# Swapping Residues in a Nanobody Against a Quinone Oxidoreductase

The starting design is a 122-residue nanobody (VHH) modelled against a helix and neighbouring strand of an FMN-dependent NADH:quinone oxidoreductase from Alphaproteobacteria.

Target sequence: MSTLLHISASSRTANSRSRRLGQRASERICAAHPALKLCRRDLTQPFLPHPDEAFVEASLRPALNRTADDRAALALSESLIAELEVSDLLVIDFPMYNFAVPSSLKAWLDLVLRPNRTFRVTAKGKIGALADRPAICIMAAGGRFDGPQAQPDFATPYLRHALQTIGIGSSQFFIFDRAGRAQHQETDRDFDRWIGGLLRTIRPGHAPLRQSLPSSEPH

Starting nanobody: QWQLVESGGGLVQAGGSLRLSCTASGFTSPLFLRGWYRQTAGNEREWVAFILSDGVLIYADSVKGRFTISRDNAKNTVYLQMNSLKPEDTAVYYCAARDAYLWNDESSETYWGQGTPVTVSS

Structure prediction before any mutation:
């Protein structure tokens, strides 16, 4: 059985361009693959908690040594990891806030990037524990990334690295900004071309995309 | 109890036209991603045409320019107008829909009609 996990992180539920394009991506994927179950995780309804001391201590304790209180402190993290583990494809839509991923998405990452659960630390670095799967990432930004008013993008390389850390190396990014558009139709046409190309390569139950789509992905 | 009821299939000569209809009833929540699939013997169902939740229409490359999807919200019915039919369009056509997203652990899954056969003779 194949599952699409669709994660949305914008604090705006109405008039969110990242949510609109994320919804369109999920619908196009589900149309192409009708056997997919679609599971939605809205990171703002409700917002996830920040890791607290109890969570951090429980997370670092070896699993065989965990108490009932430790397991309770990890319960939400285990639920989020289980959603991710059963998924065969990811859609992640988010705005760039303050040059980085929004705090809602960071909280999700803090709860799912767990030592000895979703990655292991070795002499050669961190090794992901999850099987690879396509991750379609859609970022809205308020400013441009090129030209004389360019802003830095710390969100895309961070999210790519965080996903790679847990074993998800097949991420593809569509990035759009407000400064570069004259009208929504131009962005929608670019997005539809980009997602259409990805759909030709996505296969449920298989991890990596066979090709990248460089026209929409800055690096 | 929910139903998706297709109609309008049958036998037609190549170059001809058919109009399929799919009427939804008995659903307790709104439906989205309304559309059509088709299936030939021994193959998986393949998508044909859809209406996305934002109203955008999408078509498989094999049917672009020949097929048109539309809807009548008052009748809760989706139509597929199939023109310039080819023998390769011979299949069982299924209408499909998904319900709205649920807020809990439940997932949105595809609801299927019974299927309506379309045969295009050469």
């Amino acid at each position: 059985m194949s599952t699409l996990l669709h994660i949305s992180a914008s604090s705006r539920t109405a008039n969110s361009r990242s949510r609109r394009l994320g919804q369109r991506a999920s619908e196009r994927i589900c149309a192409a693959h009708p056997a997919l179950k679609l599971c939605r995780r809205d990171l703002t309804q409700p917002f996830l908690p920040h890791p607290d001391e109890a969570f951090v201590e429980a997370s670092l304790r070896p699993a065989l040594n965990r108490t009932a209180d430790d397991r309770a402190a990890l319960a939400l993290s285990e639920s989020l990891i289980a959603e991710l583990e059963v998924s065969d494809l990811l859609v992640i839509d988010f705005p760039m806030y303050n040059f980085a991923v929004p705090s809602s998405l960071k909280a999700w990452l803090d709860l799912v990037l767990r030592p000895n659960r979703t990655f292991r630390v070795t002499a050669k670095g961190k090794i992901g524990a999850l099987a690879d799967r396509p991750a379609i990432c859609i970022m809205a930004a308020g400013g441009r990334f090129d030209g004389p008013q360019a802003q830095p993008d710390f969100a895309t390389p961070y999210l790519r690295h965080a996903l790679q850390t847990i074993g998800i190396g097949s991420s593809q990014f569509f990035i759009f900004d407000r400064a570069g558009r004259a009208q929504h139709q131009e962005t929608d046409r670019d997005f539809d071309r980009w997602i259409g190309g990805l759909l030709r390569t996505i296969r449920p139950g298989h991890a990596p995309l066979r090709q990248s789509l460089p026209s929409s992905e800055p690096h | 109890q929910w139903q998706l009821v297709e109609s309008g299939g049958g036998l037609v000569q190549a170059g001809g036209s058919l109009r399929l209809s799919c009427t939804a009833s008995g659903f307790t929540s709104p439906l989205f991603l309304r559309g059509w699939y088709r299936q030939t013997a021994g193959n998986e169902r393949e998508w044909v045409a859809f209406i996305l939740s934002d109203g955008v229409l999408i078509y498989a490359d094999s049917v672009k320019g020949r097929f048109t999807i539309s809807r009548d919200n008052a009748k809760n019915t989706v139509y597929l107008q199939m023109n310039s039919l080819k023998p390769e369009d011979t299949a069982v056509y299924y209408c499909a829909a998904r319900d709205a997203y649920l807020w809990n652990d439940e997932s949105s899954e595809t609801y299927w009609g019974q299927g309506t056969p379309v045969t295009v003779s050469s």

Every structure and outcome here is a computer prediction, not a laboratory measurement. Numbering runs sequentially along each chain rather than by an antibody scheme, and residues are the binder's unless called the target's.

CDR1, CDR2 and several framework residues cover the target's helix from R24 to A32. CDR3 follows the target's strand from K37 to D42. Each step modifies the best design so far, called the reference.

## Step 1: V56G and S107L

Q: V56 in CDR2 grazes target R24, and S107 in CDR3 rests against target K37. Is V56G with S107L an upgrade?

A: Yes, a large predicted upgrade, and it becomes the reference. L107 reaches target C39 as well as K37, G56 still grazes target R24, and D54 gains a salt bridge to target R20. Leucine may cover the strand better, and glycine may let CDR2 settle, but their effects cannot be separated.

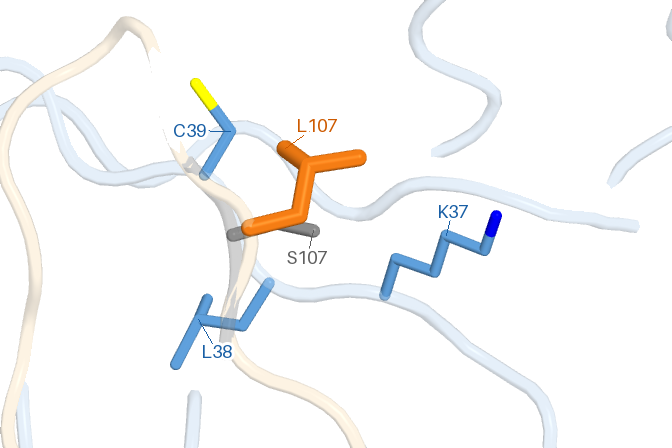
S107L beside target K37, L38 and C39, with the old side chain gray, the new one orange and target residues blue. Dashes in these pictures mark polar contacts in a single prediction; some don't hold up in repeat predictions, and the text doesn't count them.

## Step 2: D54S and L107P

Q: D54 in CDR2 forms salt bridges with target R20 and R24, while L107 lies against target K37 and C39. After D54S and L107P, does the nanobody bind more or less avidly?

A: Far less avidly, the prediction suggests, so the reference stays. The binder adopts a different pose, with S54 disengaged and P107 against target R17, A140–G142 and F176. Losing the charge while constraining CDR3 with proline probably undermines the original fit.

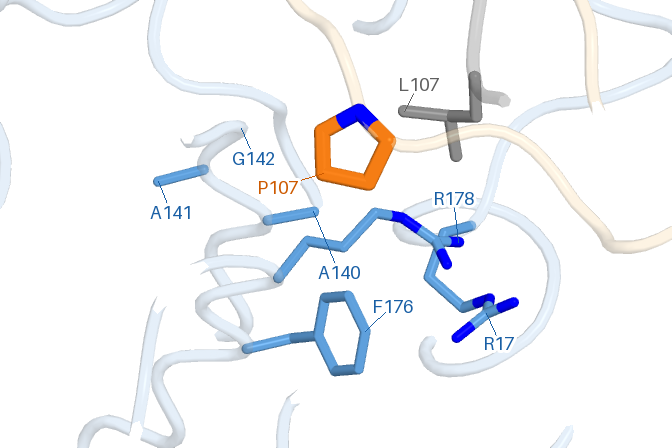
L107P with target R17, A140–G142 and F176, the old binder laid onto the new pose.

## Step 3: D54S and L102V

Q: D54 pairs with target R20 and R24, while L102 in CDR3 has no lasting target contact. Is the D54S, L102V variant worse at binding than the reference?

A: Yes, it is predicted to be far worse and is dropped. No reliable binding arrangement emerges. The missing negative charge is a plausible cause, though valine could also disturb the loop.

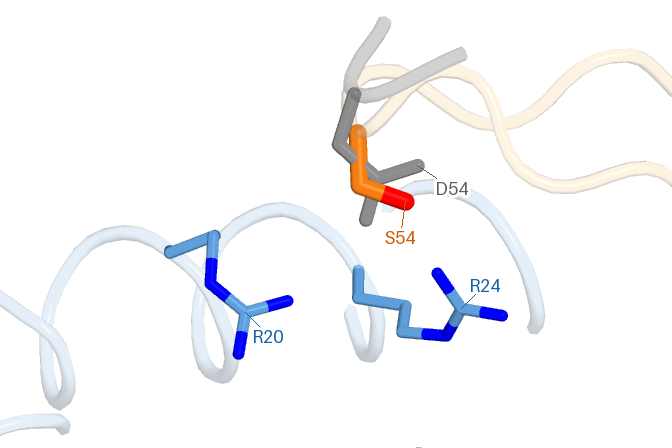
D54S with target R20 and R24, the variant laid onto the earlier pose.

## Step 4: D54S, W103Y and N104G

Q: D54 bridges to the same target arginines. In CDR3, W103 has no consistent partner and N104 leans on target R41. What is the expected outcome of D54S, W103Y and N104G?

A: Probably diminished binding, so the reference holds. Y103 meets target Q45, but S54 only brushes target R24, G104 loses contact, and Y101 leaves target R40. The new packing apparently cannot repay these losses.

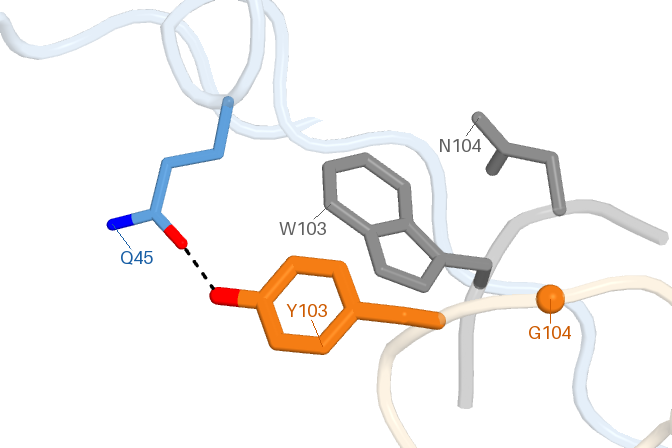
N104G and W103Y with target Q45, the old binder laid onto the new pose.

## Step 5: S53T and L107R

Q: S53 in CDR2 hydrogen-bonds to target E27 through backbone and side chain, and L107 covers target K37 and C39. Does binding get worse or better with S53T and L107R?

A: Much worse, by prediction, and neither swap is kept. The variant cannot be placed with confidence. Arginine may be repelled by target K37, or threonine's extra methyl may crowd the bonds to target E27.

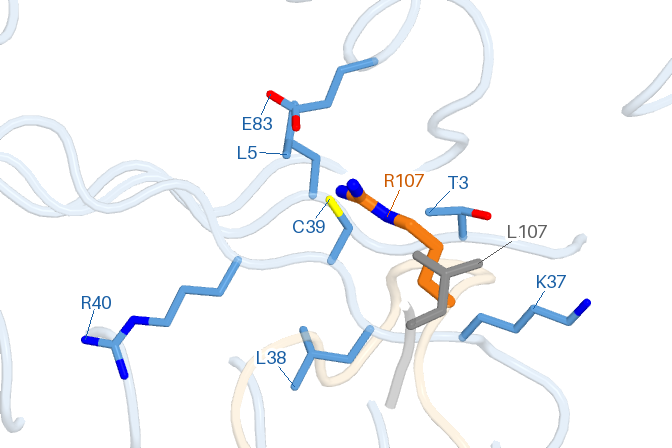
L107R with target K37–R40 and E83, the variant laid onto the earlier pose.

## Step 6: Y101F and L107V

Q: Y101 in CDR3 sits against target L38 and R40, and L107 against target K37 and C39. Is Y101F with L107V an upgrade?

A: Yes, a predicted upgrade, and both swaps carry forward. F101 keeps target L38, V107 keeps target K37, and framework W47 picks up target A32. Both swapped residues touch less than before, so the contacts do not readily explain the gain.

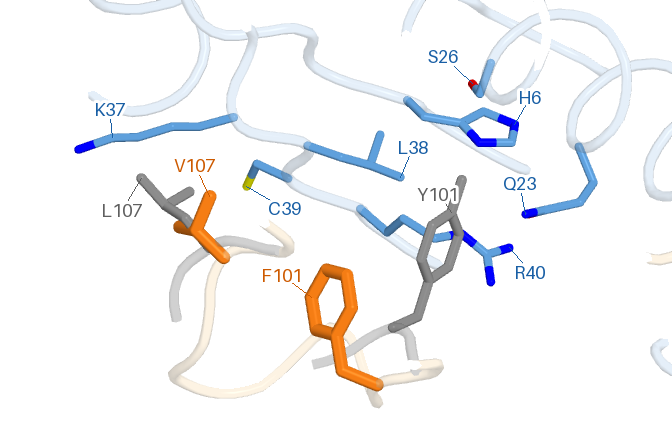
Y101F and L107V with target K37, L38, C39 and R40.

## Step 7: D105G

Q: D105 in CDR3 has no stable contact in the reference, though it lies near target E83 in the starting design. After D105G, is binding more or less avid?

A: More avid, as modelled, making this the reference. G105 lightly touches target R40 and E83, while W47 and S108 lose packing against target A32 and L38, respectively. Removing an acid near target E83 may ease repulsion, and glycine may help the loop turn.

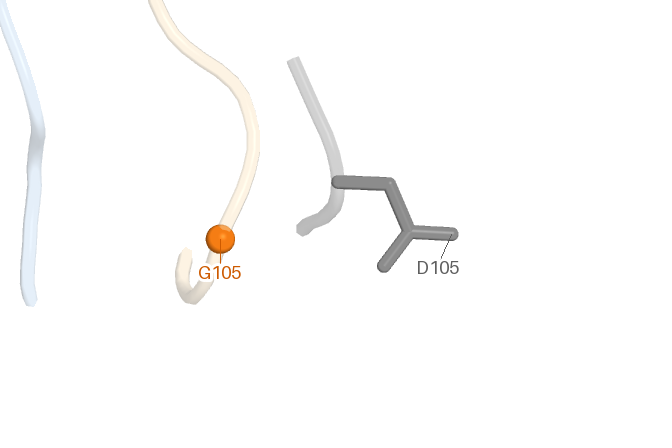
D105G, with no target residue close enough to be drawn.

## Step 8: L52K and I58E

Q: In CDR2, L52 rests on target R24 and E27, and I58 on target R28. Does the L52K, I58E variant bind worse than the reference?

A: Yes, far worse in the prediction, so it is set aside. It finds no dependable pose. The original hydrophobic side chains probably suit the carbon stems of these charged target residues, and lysine also brings positive charge toward arginines.

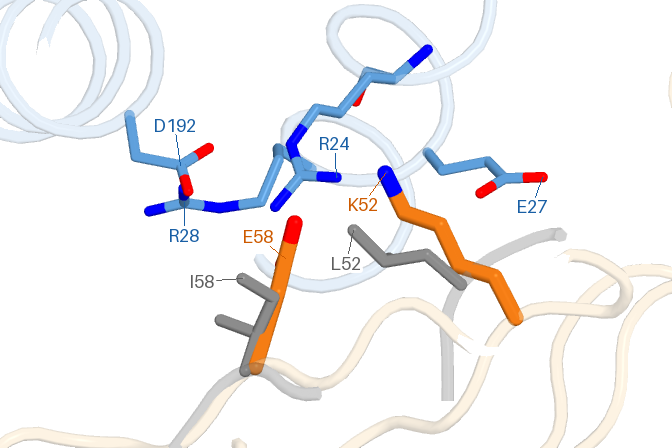
L52K and I58E with target R24, E27 and R28, the variant laid onto the earlier pose.

## Step 9: E109Y

Q: E109 in CDR3 lies along target K37 and forms a salt bridge with it. What is the expected outcome of E109Y?

A: Probably unchanged binding, and the reference keeps E109. Y109 still lies along target K37 without the salt bridge. Either that charge pair contributes little or the ring makes up for it.

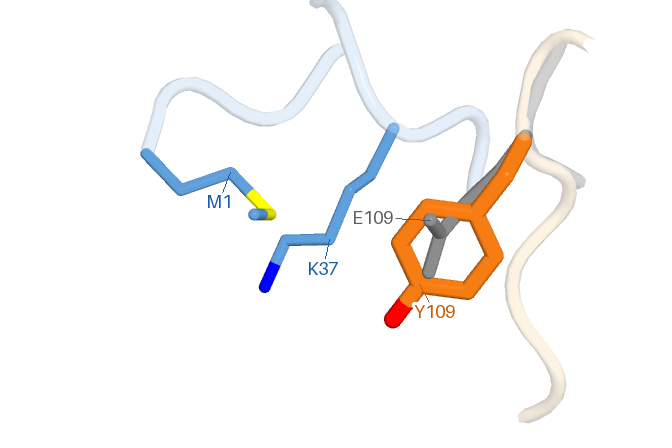
E109Y with target M1 and K37.

## Step 10: L33H and D54G

Q: L33 in CDR1 nestles against target E27, C30 and A31, while D54 pairs with target R20 and R24. Do L33H and D54G make binding worse or better?

A: Much worse, the computation indicates, and the reference stands. No convincing pose appears. Histidine may fit the largely nonpolar patch poorly, and glycine cannot pair with arginine, so either swap could be responsible.

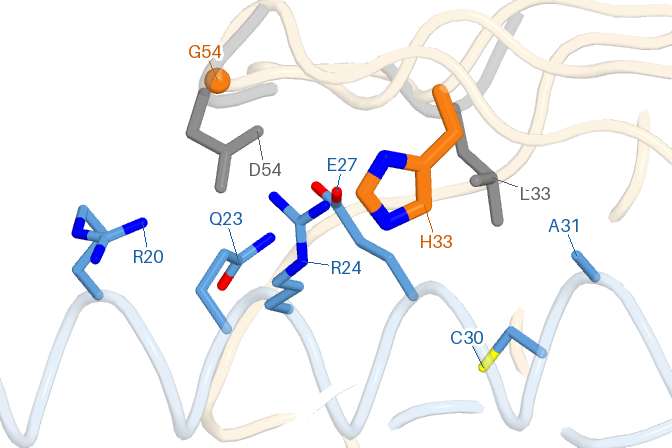
L33H and D54G with target R20, R24, E27, C30 and A31, the variant laid onto the earlier pose.

## Step 11: S53Y, D54Y and N104Q

Q: S53 bonds to target E27, and D54 to target R20 and R24. N104 touches target R41 and hydrogen-bonds to the target backbone at D42 and Q45. Are S53Y, D54Y and N104Q an upgrade?

A: No, a steep predicted downgrade, and none is kept. The binder's placement becomes uncertain. Bulky rings likely disrupt CDR2's short polar links, and glutamine may overreach asparagine's partners.

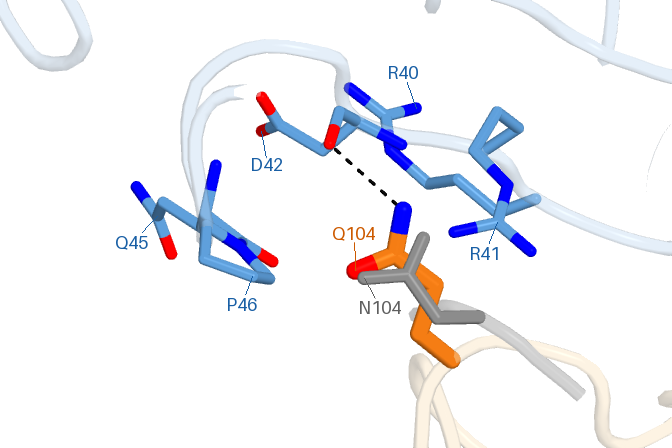
N104Q with target R41, D42 and Q45.

## Step 12: F50Y, D54R and G105A

Q: F50 in CDR2 covers target A31, D54 pairs with target R20 and R24, and G105 skims target R40 and E83. After F50Y, D54R and G105A, is binding more or less avid?

A: Far less avid in the model, leaving the reference unchanged. Y50 keeps target A31 and A105 gains a backbone bond to target R40, but R54 merely rests against target R20. F32 and L33 lose target E27, and L33 also loses target C30. Reversing the charge beside the target's arginines is the likeliest cause, though it is not tested alone.

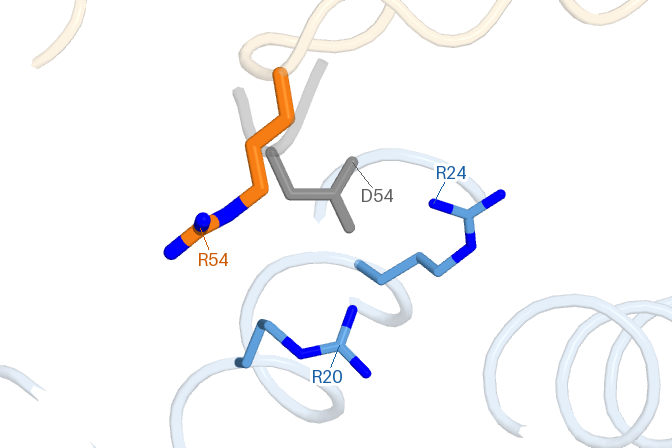
D54R with target R20 and R24.

## Step 13: S108P

Q: S108 in CDR3 makes a backbone-to-backbone hydrogen bond with target L38. Is S108P worse at binding than the reference?

A: Yes, predicted binding is far worse, and the swap is discarded. P108 loses contact, V107 takes over the bond to target L38, and E106 replaces E109 at target K37. Proline lacks a backbone amide hydrogen, which probably forces the strand pairing out of register.

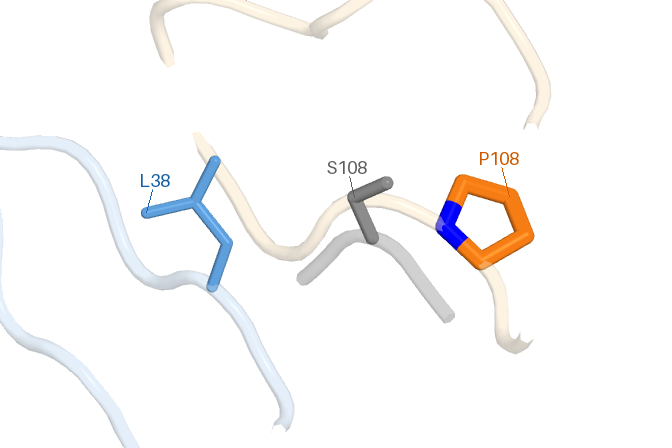
S108P with target L38.

## Step 14: W103F, S108R and T110S

Q: In CDR3, W103 grazes target R40, S108 pairs with the backbone of target L38, and T110 bonds to that of target P34. What outcome is expected from W103F, S108R and T110S?

A: Probably improved binding, and this becomes the reference. F103 and R108 preserve those contacts, while S110 only brushes target P34. G105 gains a backbone bond to target R40, and framework Y37 engages target C30 and A31. These gains may outweigh losses that include D54's bridge to target R20, but no single swap can be credited.

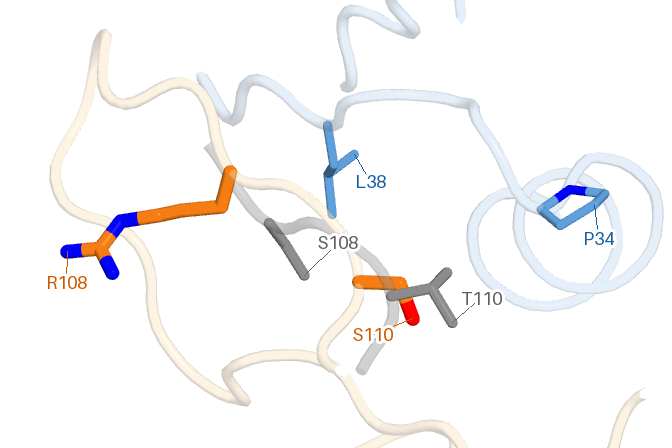
S108R and T110S with target P34 and L38.

## Step 15: G105V and R108Y

Q: G105 and R108 pair backbone to backbone with target R40 and L38, respectively. Does binding get worse or better with G105V and R108Y?

A: Much worse, according to the prediction, so neither is kept. Y108 holds its backbone bond, but V105 trades its own for contact with target C39 and E83, and L102 leaves target L38 and R40. The branched valine may wedge the loop off the strand.

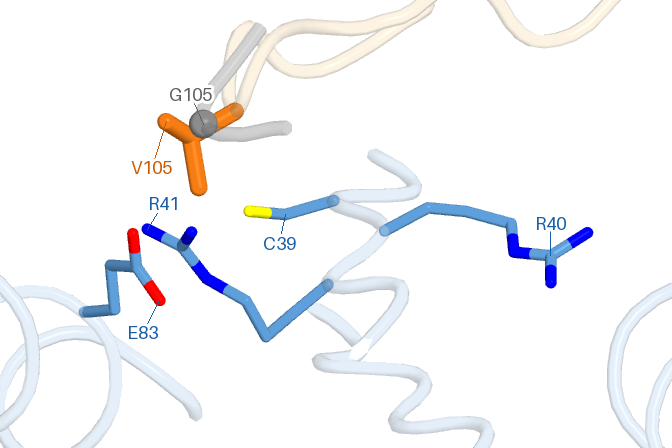
G105V with target C39, R40, R41 and E83.

## What this target wants from a binder

The best design overall comes from step 14 and is predicted to bind far better than the start, with a confidently modelled interface. It carries V56G, Y101F, W103F, D105G, S107V, S108R and T110S.

Final nanobody: QWQLVESGGGLVQAGGSLRLSCTASGFTSPLFLRGWYRQTAGNEREWVAFILSDGGLIYADSVKGRFTISRDNAKNTVYLQMNSLKPEDTAVYYCAARDAFLFNGEVRESYWGQGTPVTVSS

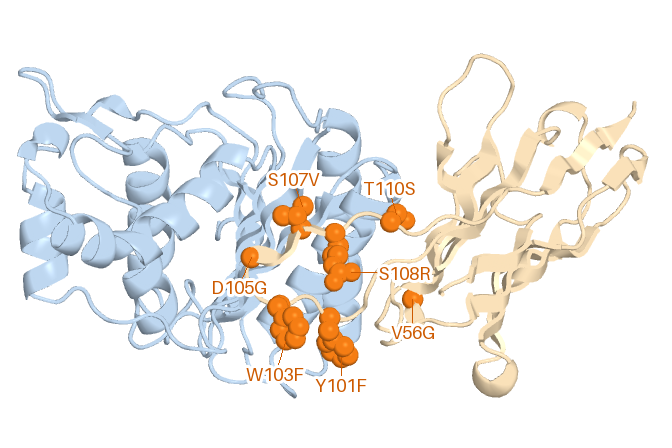
The final complex, with the target pale blue, the binder pale orange and side chains that differ from the start as orange spheres.

Along the target's helix, the predictions favor hydrophobic L33, L52 and I58, a small hydrogen-bonding S53 for target E27, and an acidic D54 facing target R24. Every variant replacing D54 fares worse, although none changes it alone. Aromatic Y37, W47, F50 and W112 cover the target's A31–P34 stretch.

Along the target's strand, they favor a CDR3 that pairs through its backbone at 105 and 108. Glycine suits 105, serine or arginine serves at 108, and leucine or valine suits 107. L102 adds packing and N104 adds hydrogen bonds, while 109 accepts glutamate or tyrosine.

Single swaps argue against aspartate at 105 and proline at 108. With less certainty, combined swaps argue against charges at 52 and 58, histidine at 33, larger residues at 53, valine at 105, and proline or arginine at 107.